Target, a peptidyl-prolyl cis-trans isomerase from Marinilabiliales: MKKPNFRNKNEEEIKAYIAKNKLDAQRSDTGLYYLICKQGEGAKPTCDSNITISYIGYLTNGTIFDKSESLEINLSVVIEGWKEGIQHFKEGGEGILLIPAHLAYGNTDYGSIPGGSVLIFDILLTKVF

Starting binder, a 71-residue helical minibinder: SLQEELIKLAKELIKIIKYYRDKGDIEQRNEYRKILRKIFQILQKLKKEAKGKDKEELEKIKKEIVEVIPP

Folding the sequences together gives this model.
Amino acid sequence: MKKPNFRNKNEEEIKAYIAKNKLDAQRSDTGLYYLICKQGEGAKPTCDSNITISYIGYLTNGTIFDKSESLEINLSVVIEGWKEGIQHFKEGGEGILLIPAHLAYGNTDYGSIPGGSVLIFDILLTKVF
Amino acid sequence: SLQEELIKLAKELIKIIKYYRDKGDIEQRNEYRKILRKIFQILQKLKKEAKGKDKEELEKIKKEIVEVIPP
Repeated sequence: MKKPNFRNKNEEEIKAYIAKNKLDAQRSDTGLYYLICKQGEGAKPTCDSNITISYIGYLTNGTIFDKSESLEINLSVVIEGWKEGIQHFKEGGEGILLIPAHLAYGNTDYGSIPGGSVLIFDILLTKVF
Repeated sequence: SLQEELIKLAKELIKIIKYYRDKGDIEQRNEYRKILRKIFQILQKLKKEAKGKDKEELEKIKKEIVEVIPP
């Protein structure tokens, strides 16, 4: 009946992660959670900005699945959780995105990431063009 | 043509990136992602001027590329 149970499961996984790590994260209407550890003072990106960003992406168990010290990319081609989440930051800002699967890779396995996985990113938004 | 050769190269890079993604080799995956992102920028410029069949090919390869180049 009710659908992808992964949305409910992801929500509980994110809440548990936040509680365990004592994060003061905010939740958006889409189900994205984010925490601005340090807000930037520069430009704020829009949904199709070119940006340079540093990140580490990992699962709730700590397994790192992706990282880069300097990625230049356009927000129009990234996962929805990044597109929404990074727009909360200004250039120079850093923080954490906690992204349910429906805003990321969804129910289907993506390489070594099982379908329905929550993704967590530590980010530093270094430049907005 | 330049478009045909760049699409061929993009398809090979996608295969390589998926291979290293599946192995969990983040460093090698990222090295090939860097190359593909440069090709993608060129293909995006070609798409702005393309029409008909050429534009359809560029739209198709764009969908394949964006599956592997972002986080």

The site on the target included a stretch running from I64 to S68, a hydrophobic group made up of Y55, L71, W82 and F121, and loops carrying V77, V78 and Y110. The binder met it mainly with helix 2, the end of helix 3 and a short C-terminal tail. All structures and binding outcomes here were computed, and none was measured in an assay. Each design was made from the best one so far, the incumbent, and compared with it.

## Design 1: E67→D

In helix 3, the binder's E67 made a hydrogen bond through its backbone to target Y110. Shortening the side chain left predicted affinity about the same, and the starting binder remained the incumbent. D67 kept the bond, as one might expect of a main-chain contact.

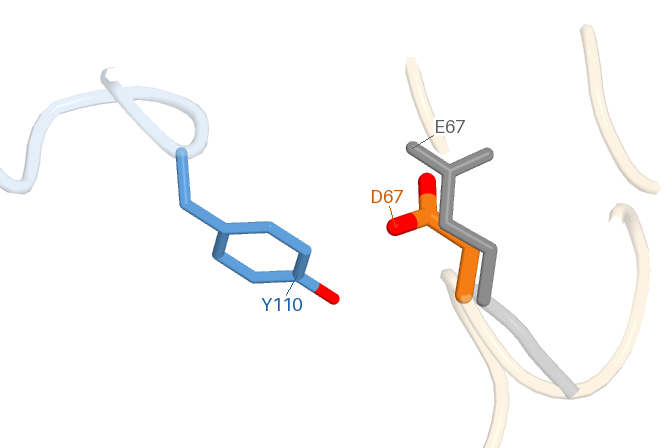
E67→D beside target Y110, with the old side chain in gray, the new one in orange and the target in blue. The close-ups each come from a single predicted structure, whose polar contacts are dashed; the description keeps to bonds found in a majority of the models.

## Design 2: R33→E + P71→I

R33 in helix 2 formed a salt bridge with target D66, while the binder's last residue, P71, nestled against target Y55, L71, W82 and F121. Predicted affinity fell. The model could not place this binder reliably, so there were no new contacts to read. Charge reversal next to an aspartate and a branched residue in the proline's place were both plausible causes, and the pair did not separate them.

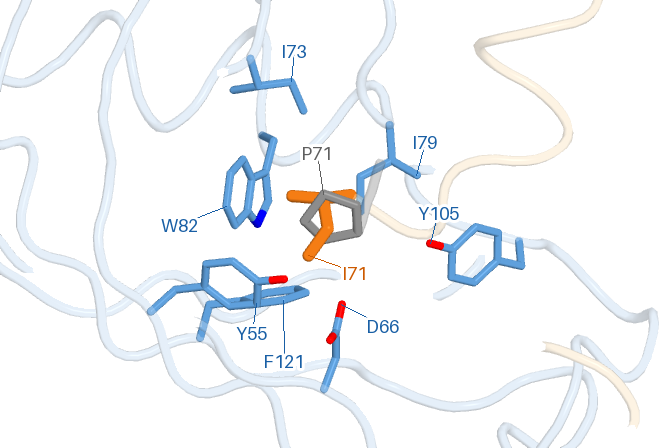
P71→I with target Y55, D66, I73, I79, W82, Y105 and F121.

## Design 3: I69→F

I69, at the end of helix 3, only grazed target I73. The substitution brought a predicted loss, and no dependable binding geometry emerged. The rigid ring may have needed more room than this spot offered, since a light contact does not necessarily mean a cavity.

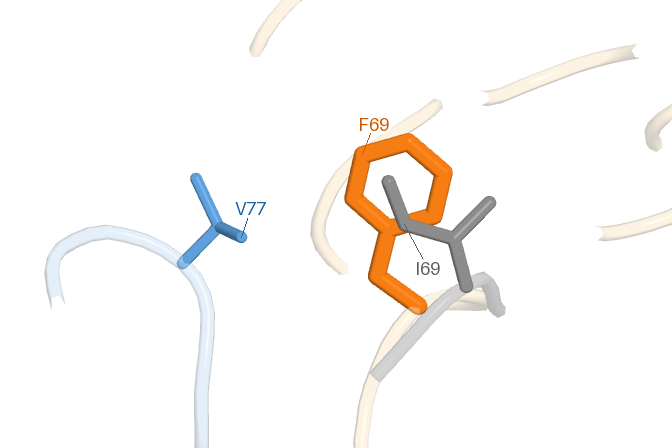
I69→F near target V77.

## Design 4: K62→L

K62 in helix 3 had no consistent contact with the target. Predicted binding was essentially unchanged, and the substitution was not kept. Leucine found no lasting partner either, which suggested that the position lay outside the interface.

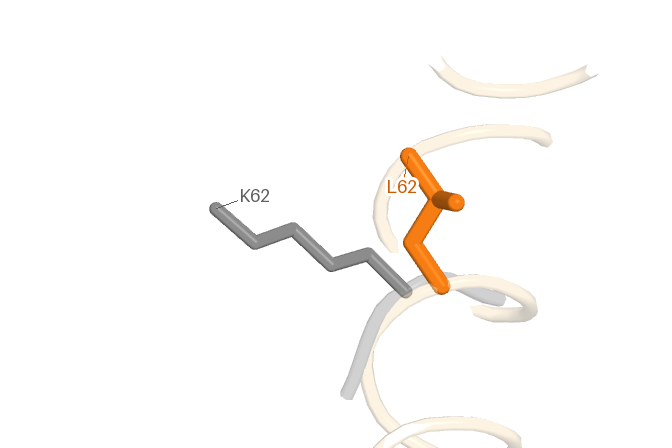
K62→L, with no target residue close enough to be drawn.

## Design 5: P71→Y

The terminal proline rested against target Y55, L71, W82 and F121. With tyrosine there, predicted binding was weaker, and the binder's placement became uncertain. Although aromatic neighbours often welcome another ring, this space probably suited the compact, constrained proline better than a long side chain with a polar tip.

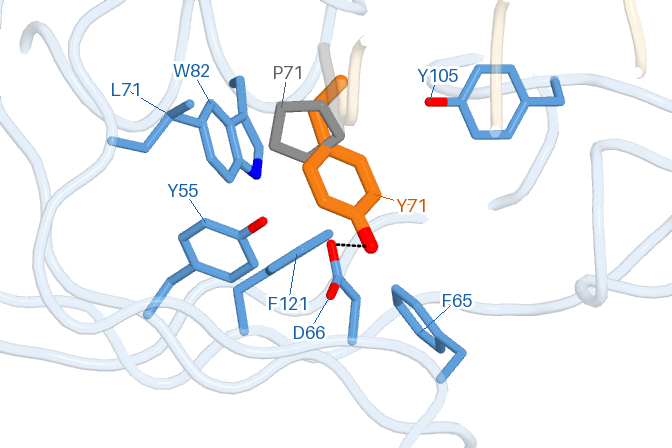
P71→Y with target Y55, F65, D66, L71, W82, Y105 and F121.

## Design 6: R29→Q

From helix 2, R29 donated a hydrogen bond to the backbone of target F65. Glutamine was predicted to destabilize the complex, and it yielded no trustworthy bound structure. It can also donate hydrogen bonds, so the missing ingredient may have been arginine's reach or its positive charge near target D66.

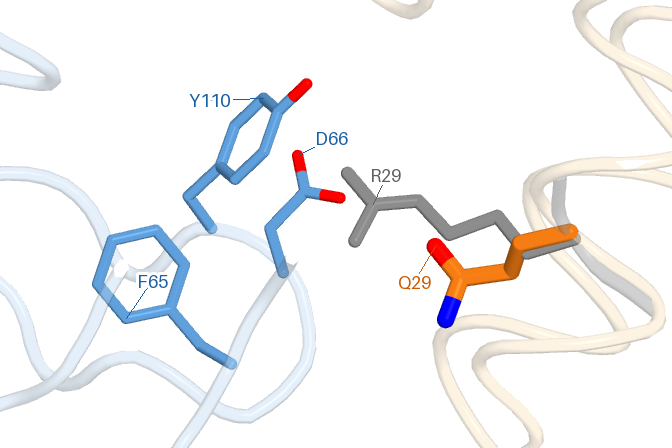
R29→Q, laid onto the earlier design's pose, with target F65, D66 and Y110.

## Design 7: I26→W + R37→Y

Both positions lay on helix 2, where I26 touched target I64, F65 and D66, and R37 leaned on target L71. Predicted affinity rose, and this design became the incumbent.

W26 now lay against target K67. Y37 contacted target E72 and I73 and hydrogen-bonded to the backbone of N74. Other binder residues shifted too: R33 gained a hydrogen bond to target Y55 and contact with L71, and I69 settled against target I73. In exchange, the binder's R21 left target Y110 and G111, and R29 lost its bond to target F65. Broad aromatic faces may have seated the helix better along the target's strands, but this design alone could not assign the gain to either substitution.

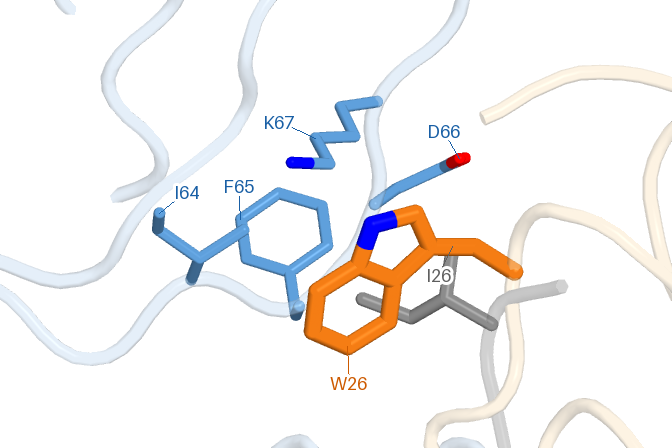
I26→W with target I64, F65, D66 and K67.

## Design 8: E67→D

In the incumbent carrying W26 and Y37, E67 still used its backbone to bond to target Y110. This time the substitution gave a predicted gain and was carried forward. D67 made the same bond, so that contact did not explain the difference. Given the neutral result in design 1, the value of the shorter acid apparently depended on the rest of the binder.

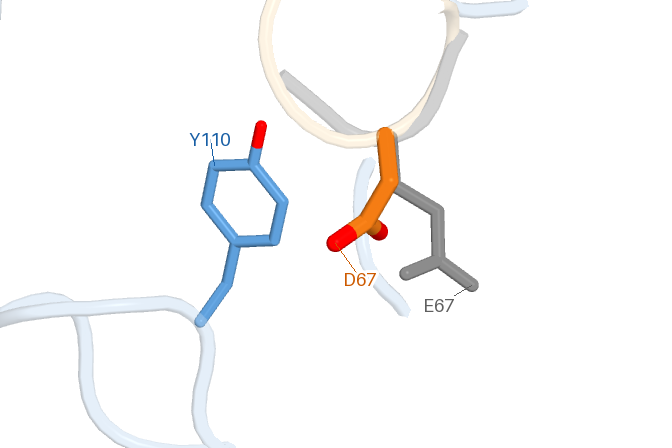
E67→D next to target Y110.

## Design 9: Y37→R

This substitution restored the original arginine where Y37 touched target I73 and bonded to the backbone of N74. Predicted affinity fell sharply, and the model no longer settled on a bound arrangement. As a single reversion, it showed that Y37 mattered in this incumbent. A likely reason was that tyrosine combines a flat packing surface with a firmly positioned hydroxyl, which a flexible arginine could not imitate.

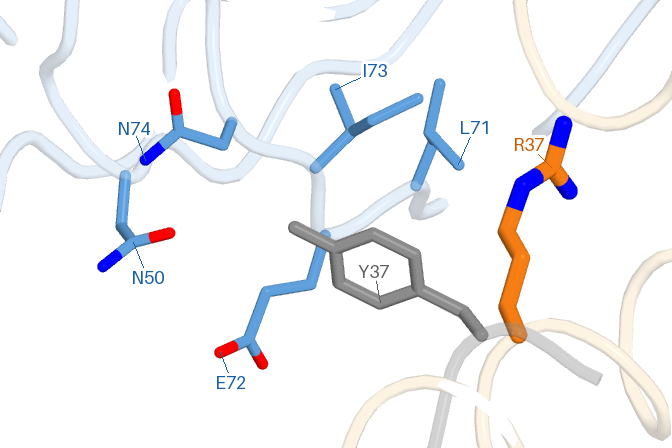
Y37→R with target N50, L71, E72, I73 and N74.

## Design 10: N30→V

N30 in helix 2 hydrogen-bonded to the backbone of target K67. The result was a large predicted loss. Valine merely brushed target Y55, D66, K67 and S68. The binder's R33 traded target L71 for a salt bridge with D66, and its R21 picked up target G111 and a main-chain bond with S112. Those additions evidently did not compensate, probably because valine's side chain could not replace the amide's bond to the strand.

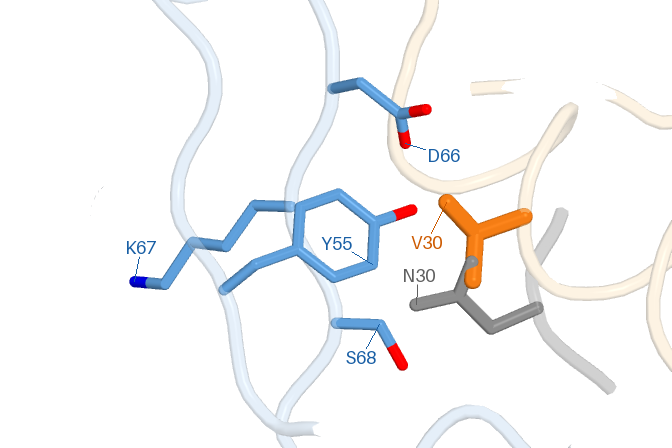
N30→V with target Y55, D66, K67 and S68.

## Design 11: W26→I + R29→W

In the incumbent, W26 covered target F65, D66 and K67, and R29 formed a salt bridge with that same D66. Together the substitutions were predicted to destabilize the complex.

I26 touched target I64, F65 and D66, and W29 lay against target D66 and Y110. The binder's R33 left target L71 to take over the salt bridge, while R21 reached target G111 and P71 reached target L71. Losing the charge at position 29 may have drawn R33 from a better position, though the smaller residue at 26 could also have contributed.

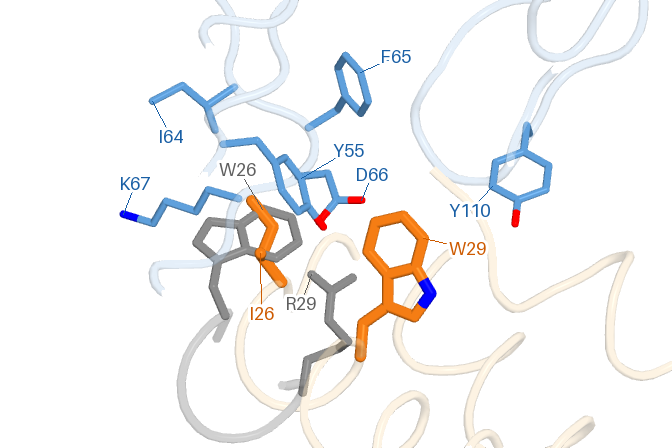
W26→I + R29→W with target Y55, I64, F65, D66, K67 and Y110.

## Design 12: P70→Q

P70, in the binder's tail, sat against target V78. Predicted binding was stronger with glutamine, which joined W26, Y37 and D67 in the incumbent. Q70 kept the contact with target V78, added I79 and hydrogen-bonded to the backbone of V77. Its neighbour P71 gained target L71 and V78 while losing F121. The benefit plausibly came from a longer, polar residue that could both lie along the loop and bond to its main chain.

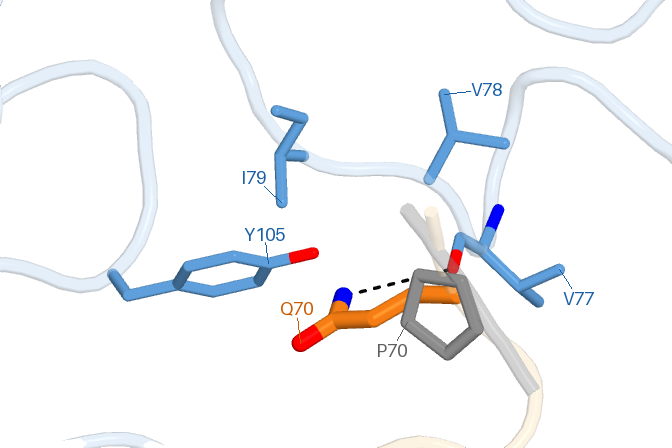
P70→Q with target V77, V78, I79 and Y105.

## Design 13: R29→D

The binder's R29 was paired with target D66 in a salt bridge. Reversing the charge lowered predicted affinity. D29 sat close to the target's aspartate, and R33 again abandoned target L71 to bridge to D66. W26 gained contact with target I64, and N30 a hydrogen bond to target S68. Repulsion was a likely contributor, and the losses in the glutamine and tryptophan designs were also consistent with a preference for positive charge here.

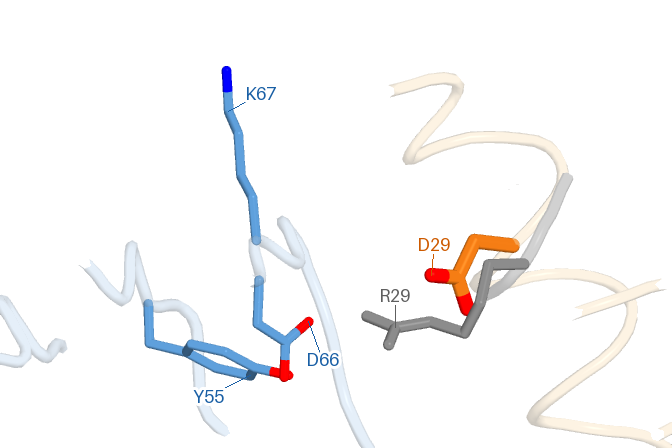
R29→D with target Y55, D66 and K67.

## Design 14: K34→H

K34 in helix 2 had no regular partner on the target. Predicted affinity held roughly level, so the incumbent stayed. H34 made glancing contact with target E72, and the binder's K38 formed a salt bridge with that glutamate. Exposed ion pairs often add little because water already solvates both charges, which may have applied here.

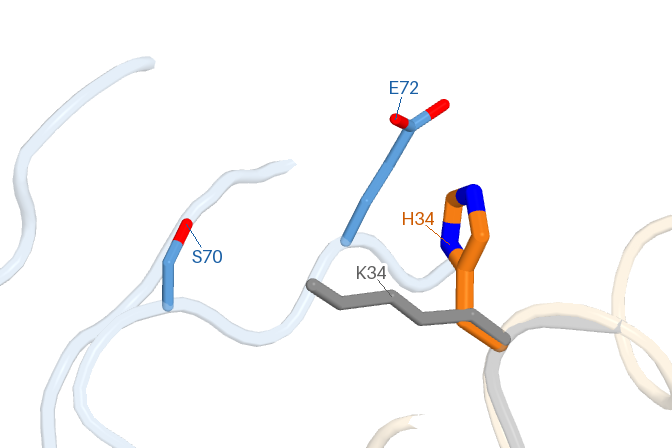
K34→H with target S70 and E72.

## Design 15: F40→Y + Q70→Y

F40 in helix 2 rested on target V77, while Q70 bonded to that valine's backbone and touched target V78 and I79. Predicted binding was much weaker.

Y40 hardly reached target V77, and Y70 contacted V77 and V78 without the hydrogen bond. The binder's P71 gained target F121 and a main-chain bond with I79, but lost target V78 and its backbone bond to Y105. Either the rearranged tail or an extra hydroxyl beside a nonpolar valine could have been responsible.

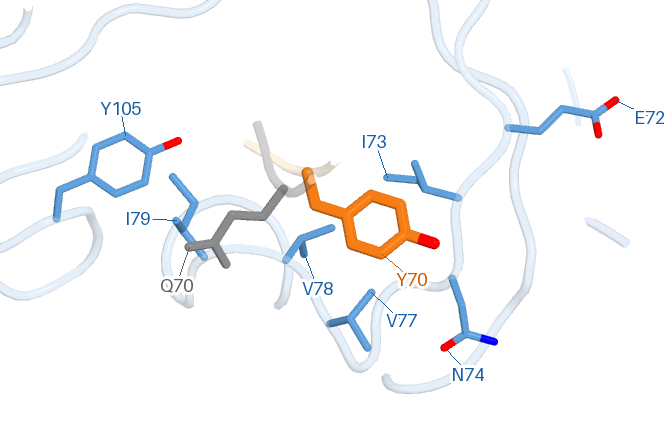
Q70→Y with target E72, I73, N74, V77, V78, I79 and Y105.

## Design 16: F40→P + D67→T

F40 supplied a hydrophobic contact with target V77, and D67 a backbone bond to target Y110. This pair produced a predicted loss. T67 preserved the bond, whereas P40 had no sustained contact with the target. Proline was the more obvious suspect because it also disrupts helices, but position 67 had already affected the outcome without changing its contact, so threonine could not be cleared.

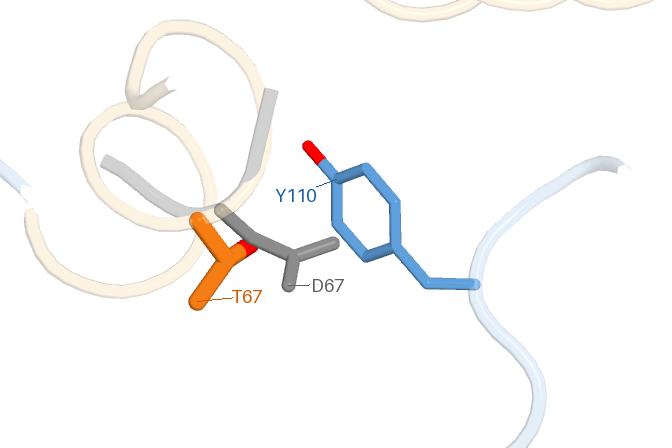
D67→T beside target Y110.

## Design 17: F40→L

Here the binder's F40, which lay against target V77, was changed alone. There was no appreciable change in predicted affinity, and phenylalanine was retained. L40 only skimmed the valine, and Q70 lost its bond to that residue's backbone. The position seemed to tolerate a smaller hydrophobic residue, and the result cautioned against attributing all of Q70's benefit to its hydrogen bond.

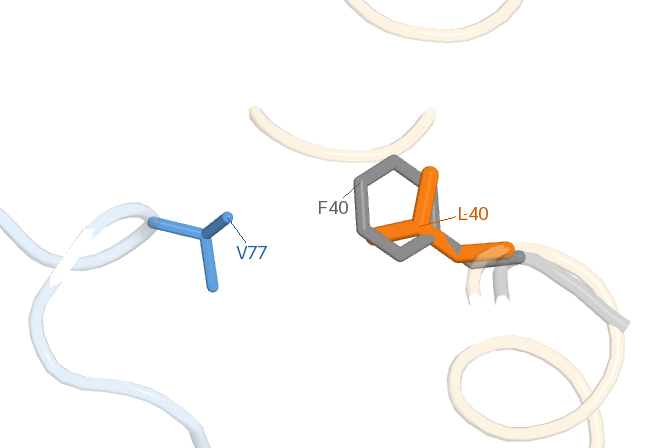
F40→L beside target V77.

## Design 18: V66→Y

The binder's V66 met target V77 from helix 3. Predicted affinity dropped with tyrosine. Y66 still touched the same valine, so the contacts offered no clear explanation, though the added bulk may have been awkward to accommodate.

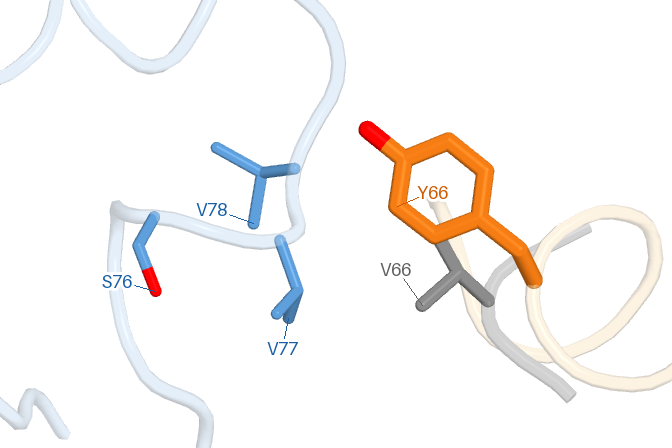
V66→Y with target S76, V77 and V78.

## Design 19: P71→K

P71 sat among target Y55, L71, V78 and W82, with its backbone bonded to target Y105. Lysine was predicted to destabilize the complex severely. K71 left the hydrophobic group to lie against target Y105 and Y110, hydrogen-bonding to the latter, and Q70 lost its bond to target V77. Burying a charge there was probably too costly. The isoleucine and tyrosine designs had also lost ground, suggesting that proline's shape mattered along with its nonpolar character.

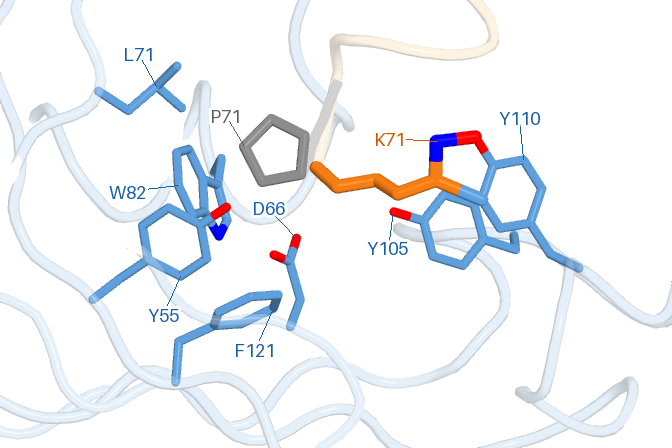
P71→K with target Y55, D66, L71, W82, Y105, Y110 and F121.

## The final binder

The best overall was design 12, carrying I26→W + R37→Y + E67→D + P70→Q. Its predicted binding was far stronger than that of the starting binder, and its interface was modelled with confidence.

Final sequence: SLQEELIKLAKELIKIIKYYRDKGDWEQRNEYRKILYKIFQILQKLKKEAKGKDKEELEKIKKEIVDVIQP

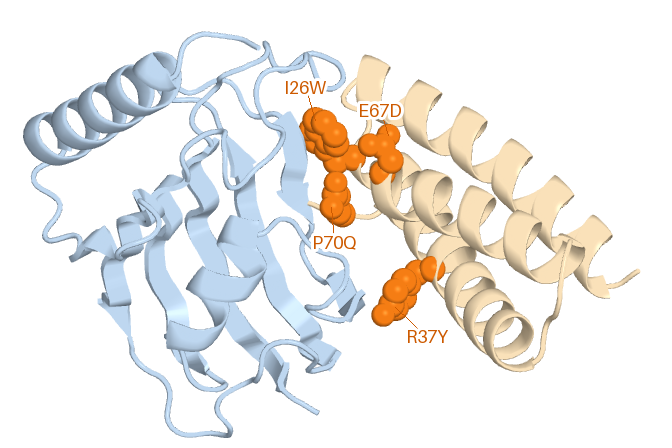
The whole final complex, with the target in pale blue, the binder in pale orange and the side chains that differ from the start as orange spheres.

Along helix 2, the predictions favored aromatic residues flanking a polar centre. Y37, against target I73 and the backbone of N74, and N30, bonded to the backbone of target K67, had the clearest support from single substitutions. W26 covered target F65 to K67, although it was never tested alone. Arginine was preferred at binder position 29, where pairing with target D66 appeared to free R33 for target Y55 and L71.

Around target V77, they favored phenylalanine or leucine at binder position 40 and valine over tyrosine at 66. Binder position 67 held target Y110 through its backbone, with aspartate preferred once W26 and Y37 were present. The tail did best with glutamine at 70 along the target's V77 to I79 loop, and a compact proline at 71 against target Y55 and W82.

The changes to avoid, by these predictions, were removing the positive charge at binder position 29, replacing N30 with valine or Y37 with arginine, putting large rings at 66, 69 or 71, and placing lysine where the terminal proline met the target's hydrophobic residues.